Q: How does a binder grip an exposed strand edge, where backbone groups need hydrogen bonds and aromatic side chains lie among charged ones? That is the problem posed by this bacterial YgiT-type zinc finger domain-containing protein.

The target sequence is: MTRRYPKCHFCEGRVAEQRITVDYRWGEDLVAILKNVPAGVCEVCGEQYFKAQVVKAMEREARSRTKPKEMQTVPVRELKVA

The starting 74-residue minibinder is: GGYVLYVSIRRIGGRWVIVAVTAEPDDDDDDADEDSFAENAAFLARLLAESAKQTPDPRAEKAFEKFLEIIRNR

A: In the starting model, the binder's first strand pairs with that edge, while its second strand and first helix cover the neighbouring surface. All structures and binding outcomes here are computed, not measured. Each mutant is compared with the parent sequence, meaning the best design so far.

Q: What do the binder changes W16K, L44P and E50I do?

A: The mutant ranks far worse, with no reliable placement on the target. In the parent, second-strand W16 lies against target D23 and R25, helix residue L44 meets target A52, and E50 grazes target W26. Proline may disrupt the helix, though its effect isn't isolated.

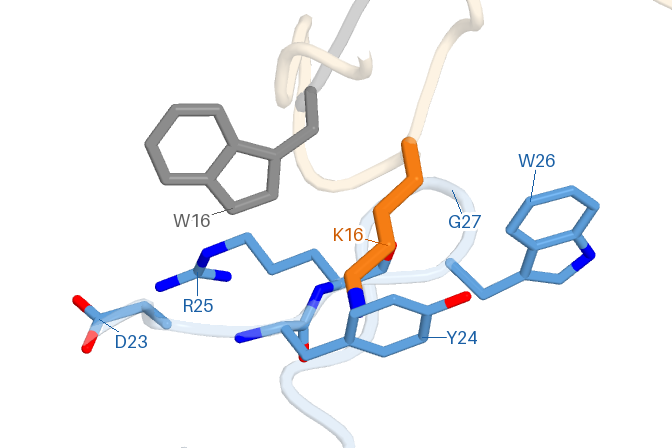
W16K overlaid on the parent's pose near target D23 and R25, with the old side chain gray, the new orange and target residues blue. Throughout, dashed lines are the polar contacts of just the one model drawn; a bond that most other predictions lack is treated as absent in the text.

Q: What about Y6W and S8K in the first strand, with E39D in the helix?

A: Computed binding goes far down, and the pose is uncertain. The parent's Y6 hydrogen-bonds to the backbone of target R4, and S8 to target E47 and Q48; E39 hardly reaches the target. Larger side chains may crowd the paired strands.

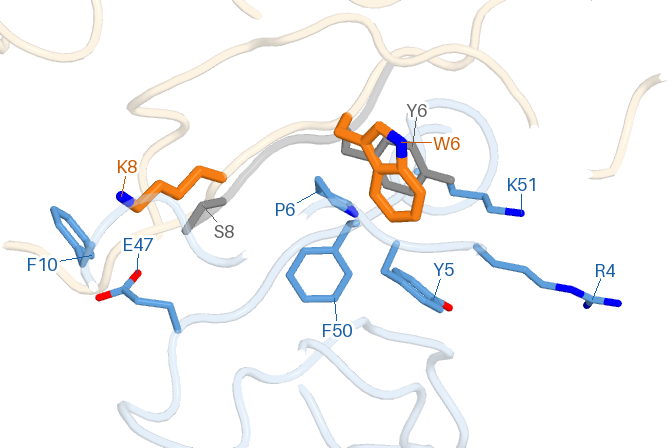
Y6W and S8K beside target R4, P6 and E47.

Q: And V19L, E24F and F43L?

A: This mutant is predicted to bind worse and has no dependable pose. Originally, second-strand V19 and E24 touch target F10 and P6, while binder F43 spans target V55, K56 and E59. Leucine might cover that helical patch less fully.

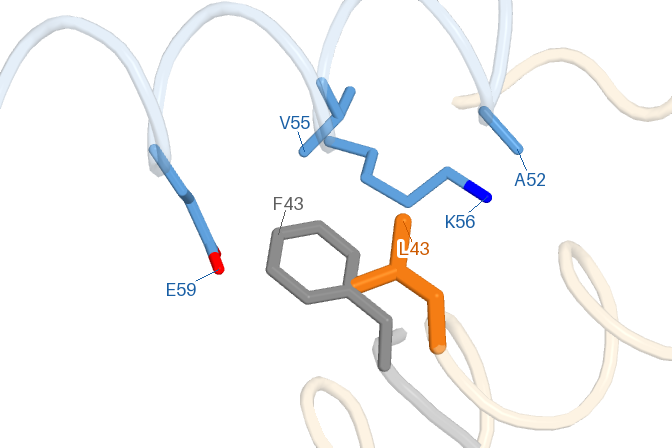
F43L facing target V55, K56 and E59.

Q: What happens with L44D, R46K and E50I, all in the helix?

A: The mutant ranks far worse and cannot be placed reliably. L44D puts a charge where leucine rests on target A52, which is probably costly. R46K may also disturb a salt bridge to target E59.

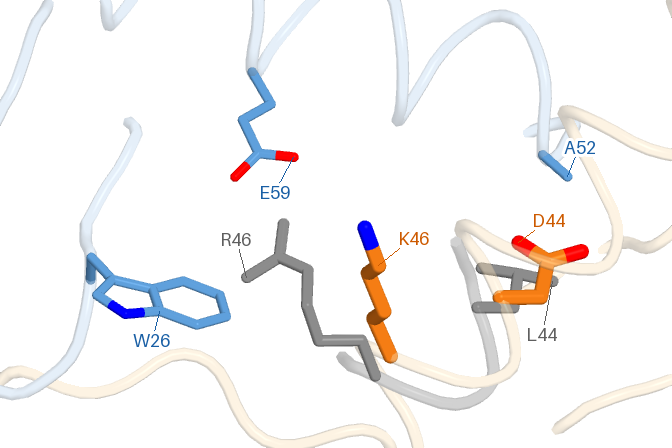
L44D and R46K overlaid on the parent's pose near target A52 and E59.

Q: What does S8T do alone?

A: Computed binding goes down, and the pose becomes uncertain. Threonine keeps the hydroxyl, but its extra methyl may fit poorly where serine nestles against target E47, Q48 and Y49.

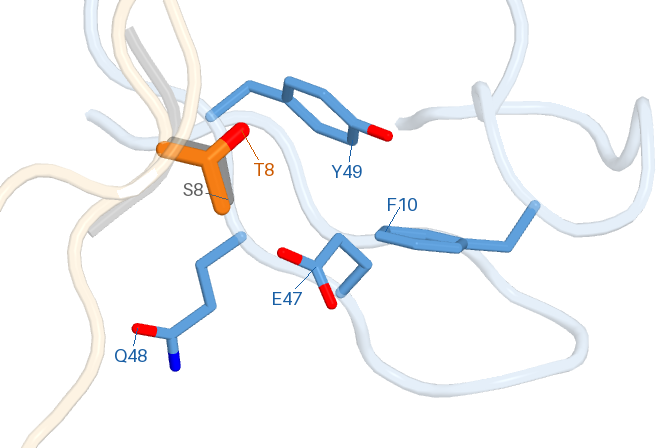
S8T beside target E47, Q48 and Y49.

Q: Suppose F43L comes with the loop changes D28E and D31I?

A: It scores far below the parent, without a trustworthy pose. Neither aspartate steadily contacts the target in the parent, so suspicion falls on losing the F43 ring, although F43L is not isolated.

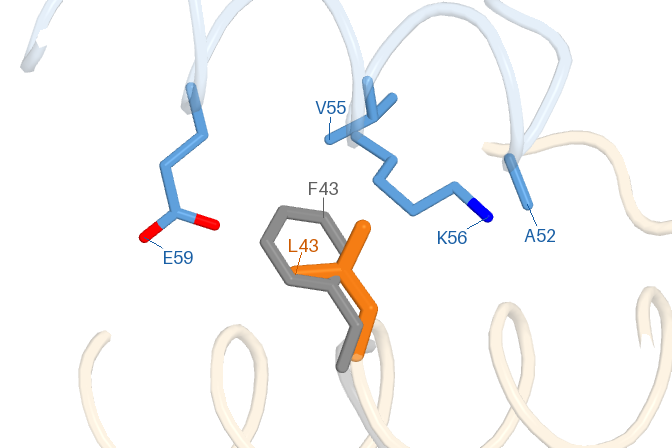
F43L near target A52, V55 and K56.

Q: How do S8K, F43I and E50Y fare?

A: They make a far poorer predicted binder whose contacts can't be assigned. Both the strand's hydrogen-bonding serine and the helix's broad ring are replaced, and either loss could matter.

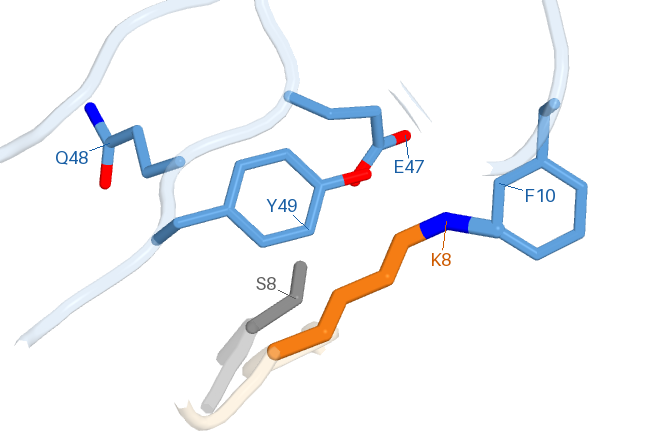
S8K near target E47, Q48 and Y49.

Q: What about R10V and R11E in the first strand, with D31H?

A: The mutant ranks about the same, so the parent sequence stays. E11 turns a like-charge encounter with target R25 into a salt bridge, but V10 gives up the bridge to target E47. These effects may cancel. H31 makes no lasting contact.

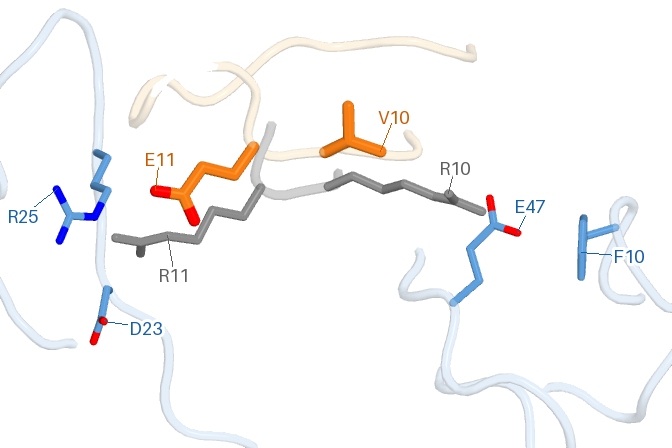
R11E and R10V with target R25 and E47.

Q: And Y6F, W16Q and E24V?

A: This mutant is predicted to bind better and becomes the parent sequence. F6 loses the hydrogen bond to target R4 but adds contact with target F50. Q16 keeps the bond to target D23's backbone with less bulk, and V24 offers target P6 a nonpolar neighbour, which may suit proline's ring. No single change can be credited.

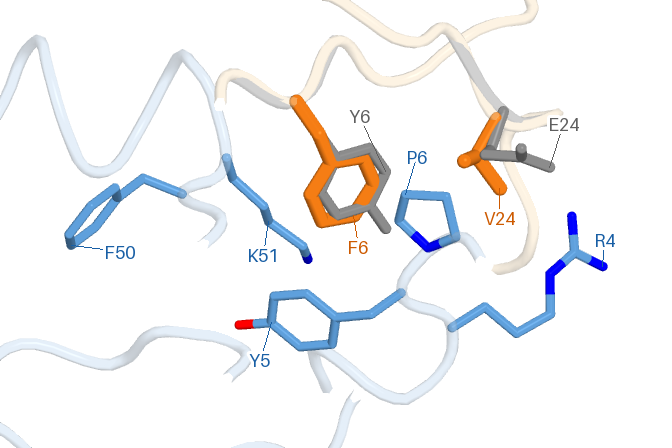
Y6F and E24V around target P6, F50 and K51.

Q: What do the loop changes G14Y, D27R and D29T do?

A: Computed binding goes down. Y14 gains contact with target G27 and E28, but R27 loses aspartate's salt bridge to target R4, and T29 stays unengaged. Reversing a charge near the target's basic N-terminus may outweigh the new packing.

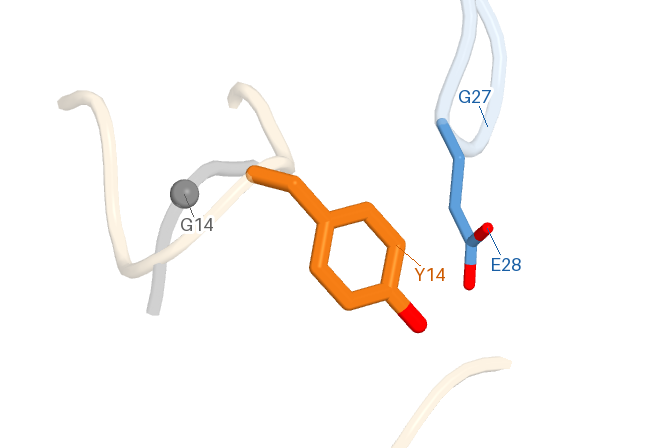
G14Y beside target G27 and E28.

Q: How about R10S, with V19Y and T22I in the second strand?

A: It scores far below the parent. Y19 adds a hydrogen bond to target E47 and I22 reaches target Y49, but the salt bridge from position 10 disappears, as does S8's bond to target Q48's backbone. The added bulk may unsettle the strand pairing.

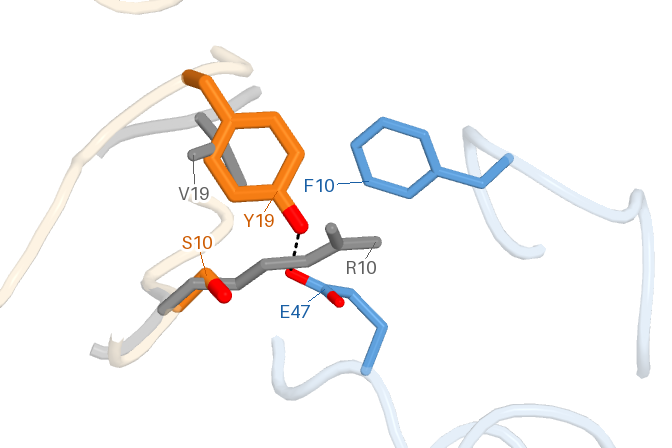
V19Y and R10S near target F10 and E47.

Q: What does P25D do, at the end of the second strand?

A: It ranks better and is carried forward. Proline only brushes target R4, whereas D25 hydrogen-bonds to it through the binder's backbone. Binder D31 also settles against target K51 and Q53, so removing proline may let the adjoining loop fit more closely.

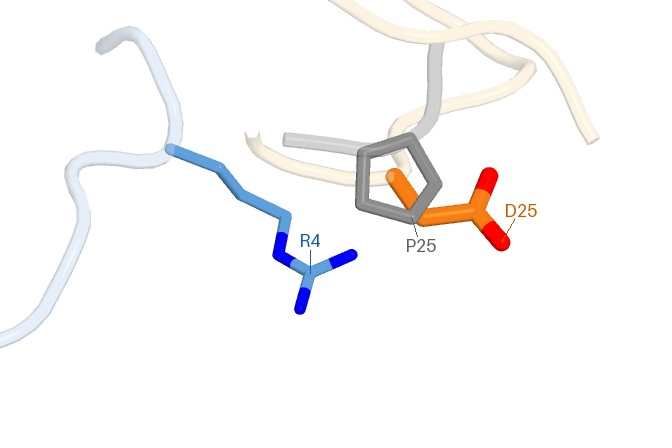
P25D next to target R4.

Q: And F6Y, with R15Y in the second strand and D30P in the loop?

A: Computed binding goes up, and all three enter the parent sequence. Y6 regains the bond to target R4's backbone while still touching target F50. Y15 lies against target W26 and G27, where arginine had little contact. P30 has no steady partner but might stiffen the loop. Their contributions can't be separated.

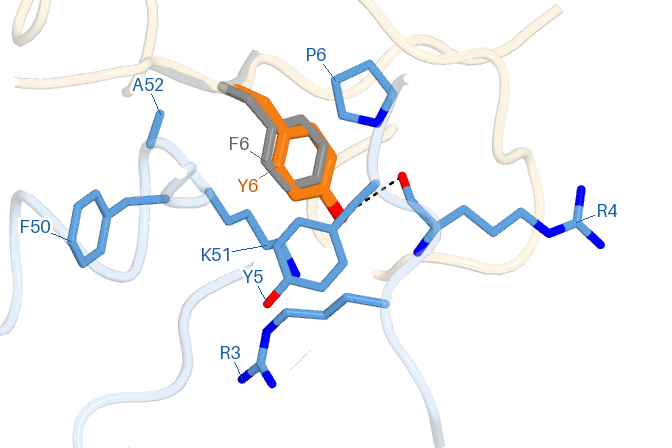
F6Y among target R4, P6, F50 and K51.

Q: What if the only change is Y6E?

A: It scores about level with the parent and isn't kept. Glutamate gives up the contacts with target R3 through P6 but forms a salt bridge with target K51, while binder D26 picks up a bond to target R4's backbone. These gains may compensate for the ring.

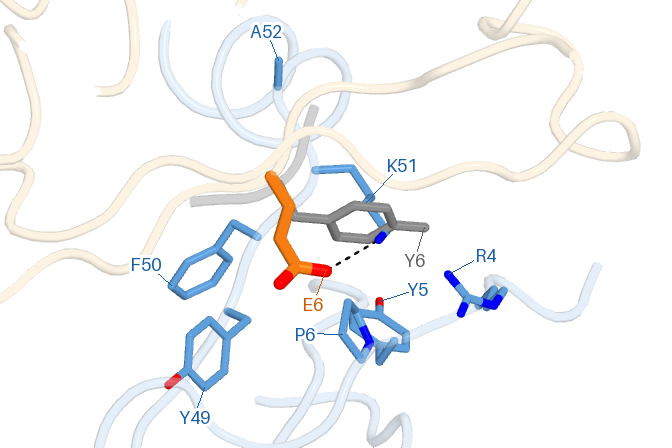
Y6E near target R4, Y49 and K51.

Q: How do I9L, V19T and N40D fare?

A: Predicted binding is essentially unchanged, and the parent stays. In the helix, D40 replaces a hydrogen bond to target K56 with a salt bridge and bonds to target Q53. On the strands, L9 loses target V55 and T19 scarcely reaches target F10, perhaps offsetting that gain.

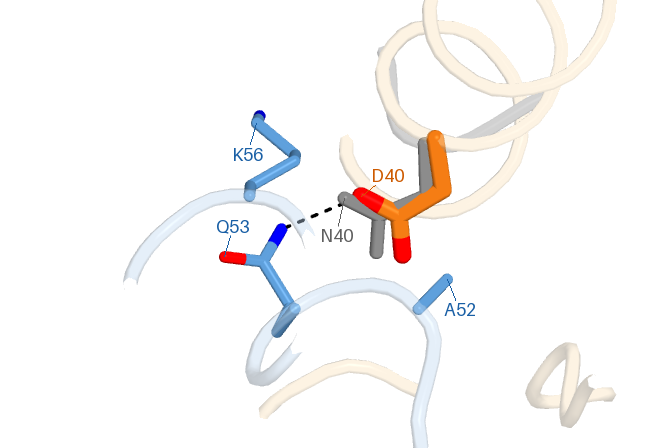
N40D facing target A52, Q53 and K56.

Q: What about Y6F, A20E and K62A?

A: The mutant ranks far worse. F6 loses the bond to target R4, and second-strand positions 19 and 20 both lose target F10. Position 62, in the second helix, has no steady contact. Since F6 appears in an earlier improvement, the larger, charged E20 is the likelier cause.

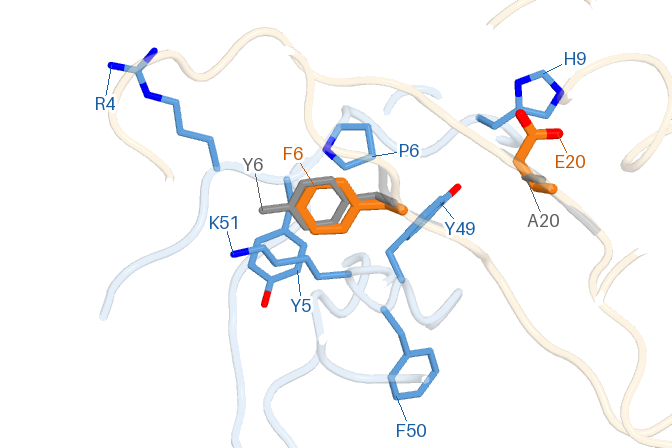
Y6F and A20E with target R4, P6 and H9.

Q: And Y6T, E39D and R46K?

A: This is a far poorer predicted binder. T6 touches only target Y5 and Y49, with neither tyrosine's reach nor glutamate's salt bridge. K46 loses the bridge to target E59, and binder D31 loses target K51. D39 remains peripheral. The losses may add up.

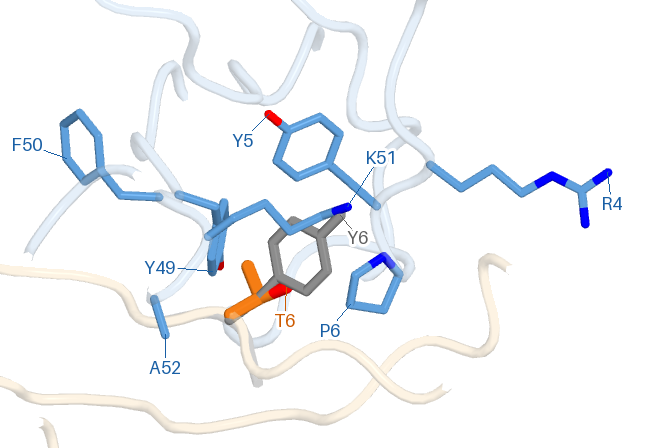
Y6T beside target Y5, Y49 and K51.

Q: What does S8T do in this parent sequence?

A: It is predicted to bind worse here too. Threonine rests against target E47 but loses serine's hydrogen bonds to that residue and to target Q48's backbone. Branching probably keeps the hydroxyl from lining up.

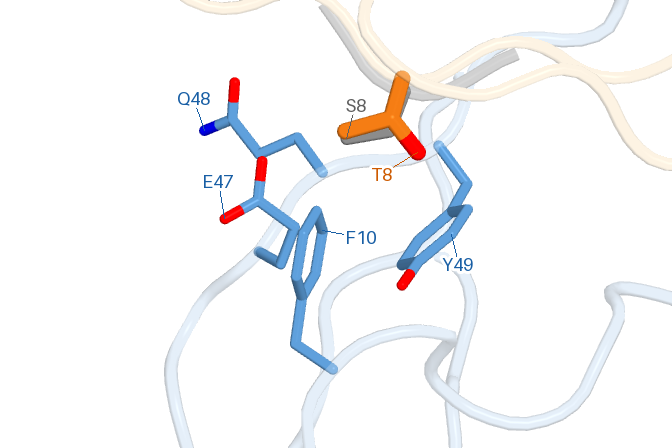
S8T facing target E47, Q48 and Y49.

Q: And R46H in the helix?

A: It ranks about the same and isn't adopted. Histidine loses the salt bridge to target E59 and finds no replacement, suggesting that this bridge contributes little.

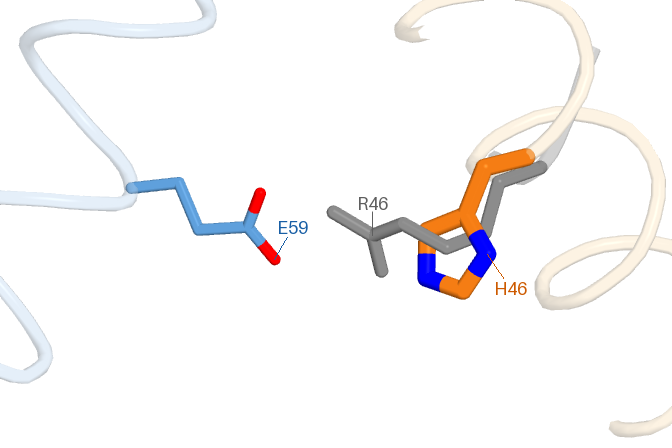
R46H near target E59.

Q: Which design is best overall?

A: The one carrying R15Y, W16Q, E24V, P25D and D30P, with tyrosine restored at position 6. It ranks far better than the start, and its interface is confidently predicted.

Its sequence is: GGYVLYVSIRRIGGYQVIVAVTAVDDDDDPDADEDSFAENAAFLARLLAESAKQTPDPRAEKAFEKFLEIIRNR

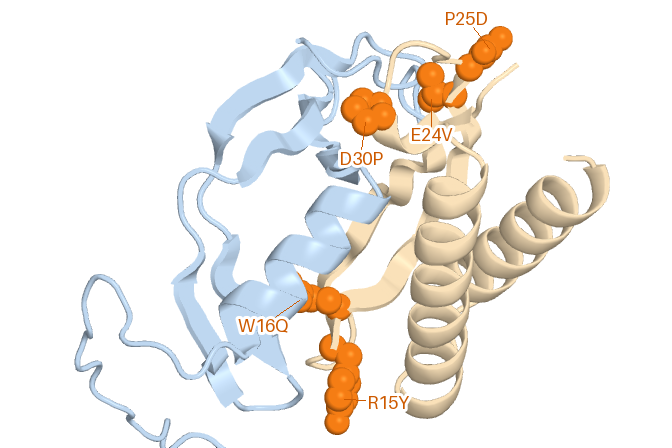
The whole final complex, with the target pale blue, the binder pale orange and side chains that differ from the start as orange spheres.

Q: What does this target want from a binder?

A: The predictions favor a strand paired with the target's edge through binder L5 and V7, with a small serine at 8 bonding to target E47 and Q48. Position 6 suits an aromatic ring between target P6 and K51, though glutamate scores similarly. Aspartate is preferred to proline at 25, and acidic loop residues complement target R4 and K51.

Less certainly, because the changes come in groups, they favor tyrosine at 15, glutamine at 16, and compact side chains at 19, 20, 22 and 24 against target P6, H9 and F10. They also favor keeping hydrophobic F43 and L44 against the target's helix, whereas the salt bridge from binder R46 seems dispensable. The things to avoid are branching or bulk at 8, a large or charged residue at 20, a positive charge at 27, and proline or charge at 44.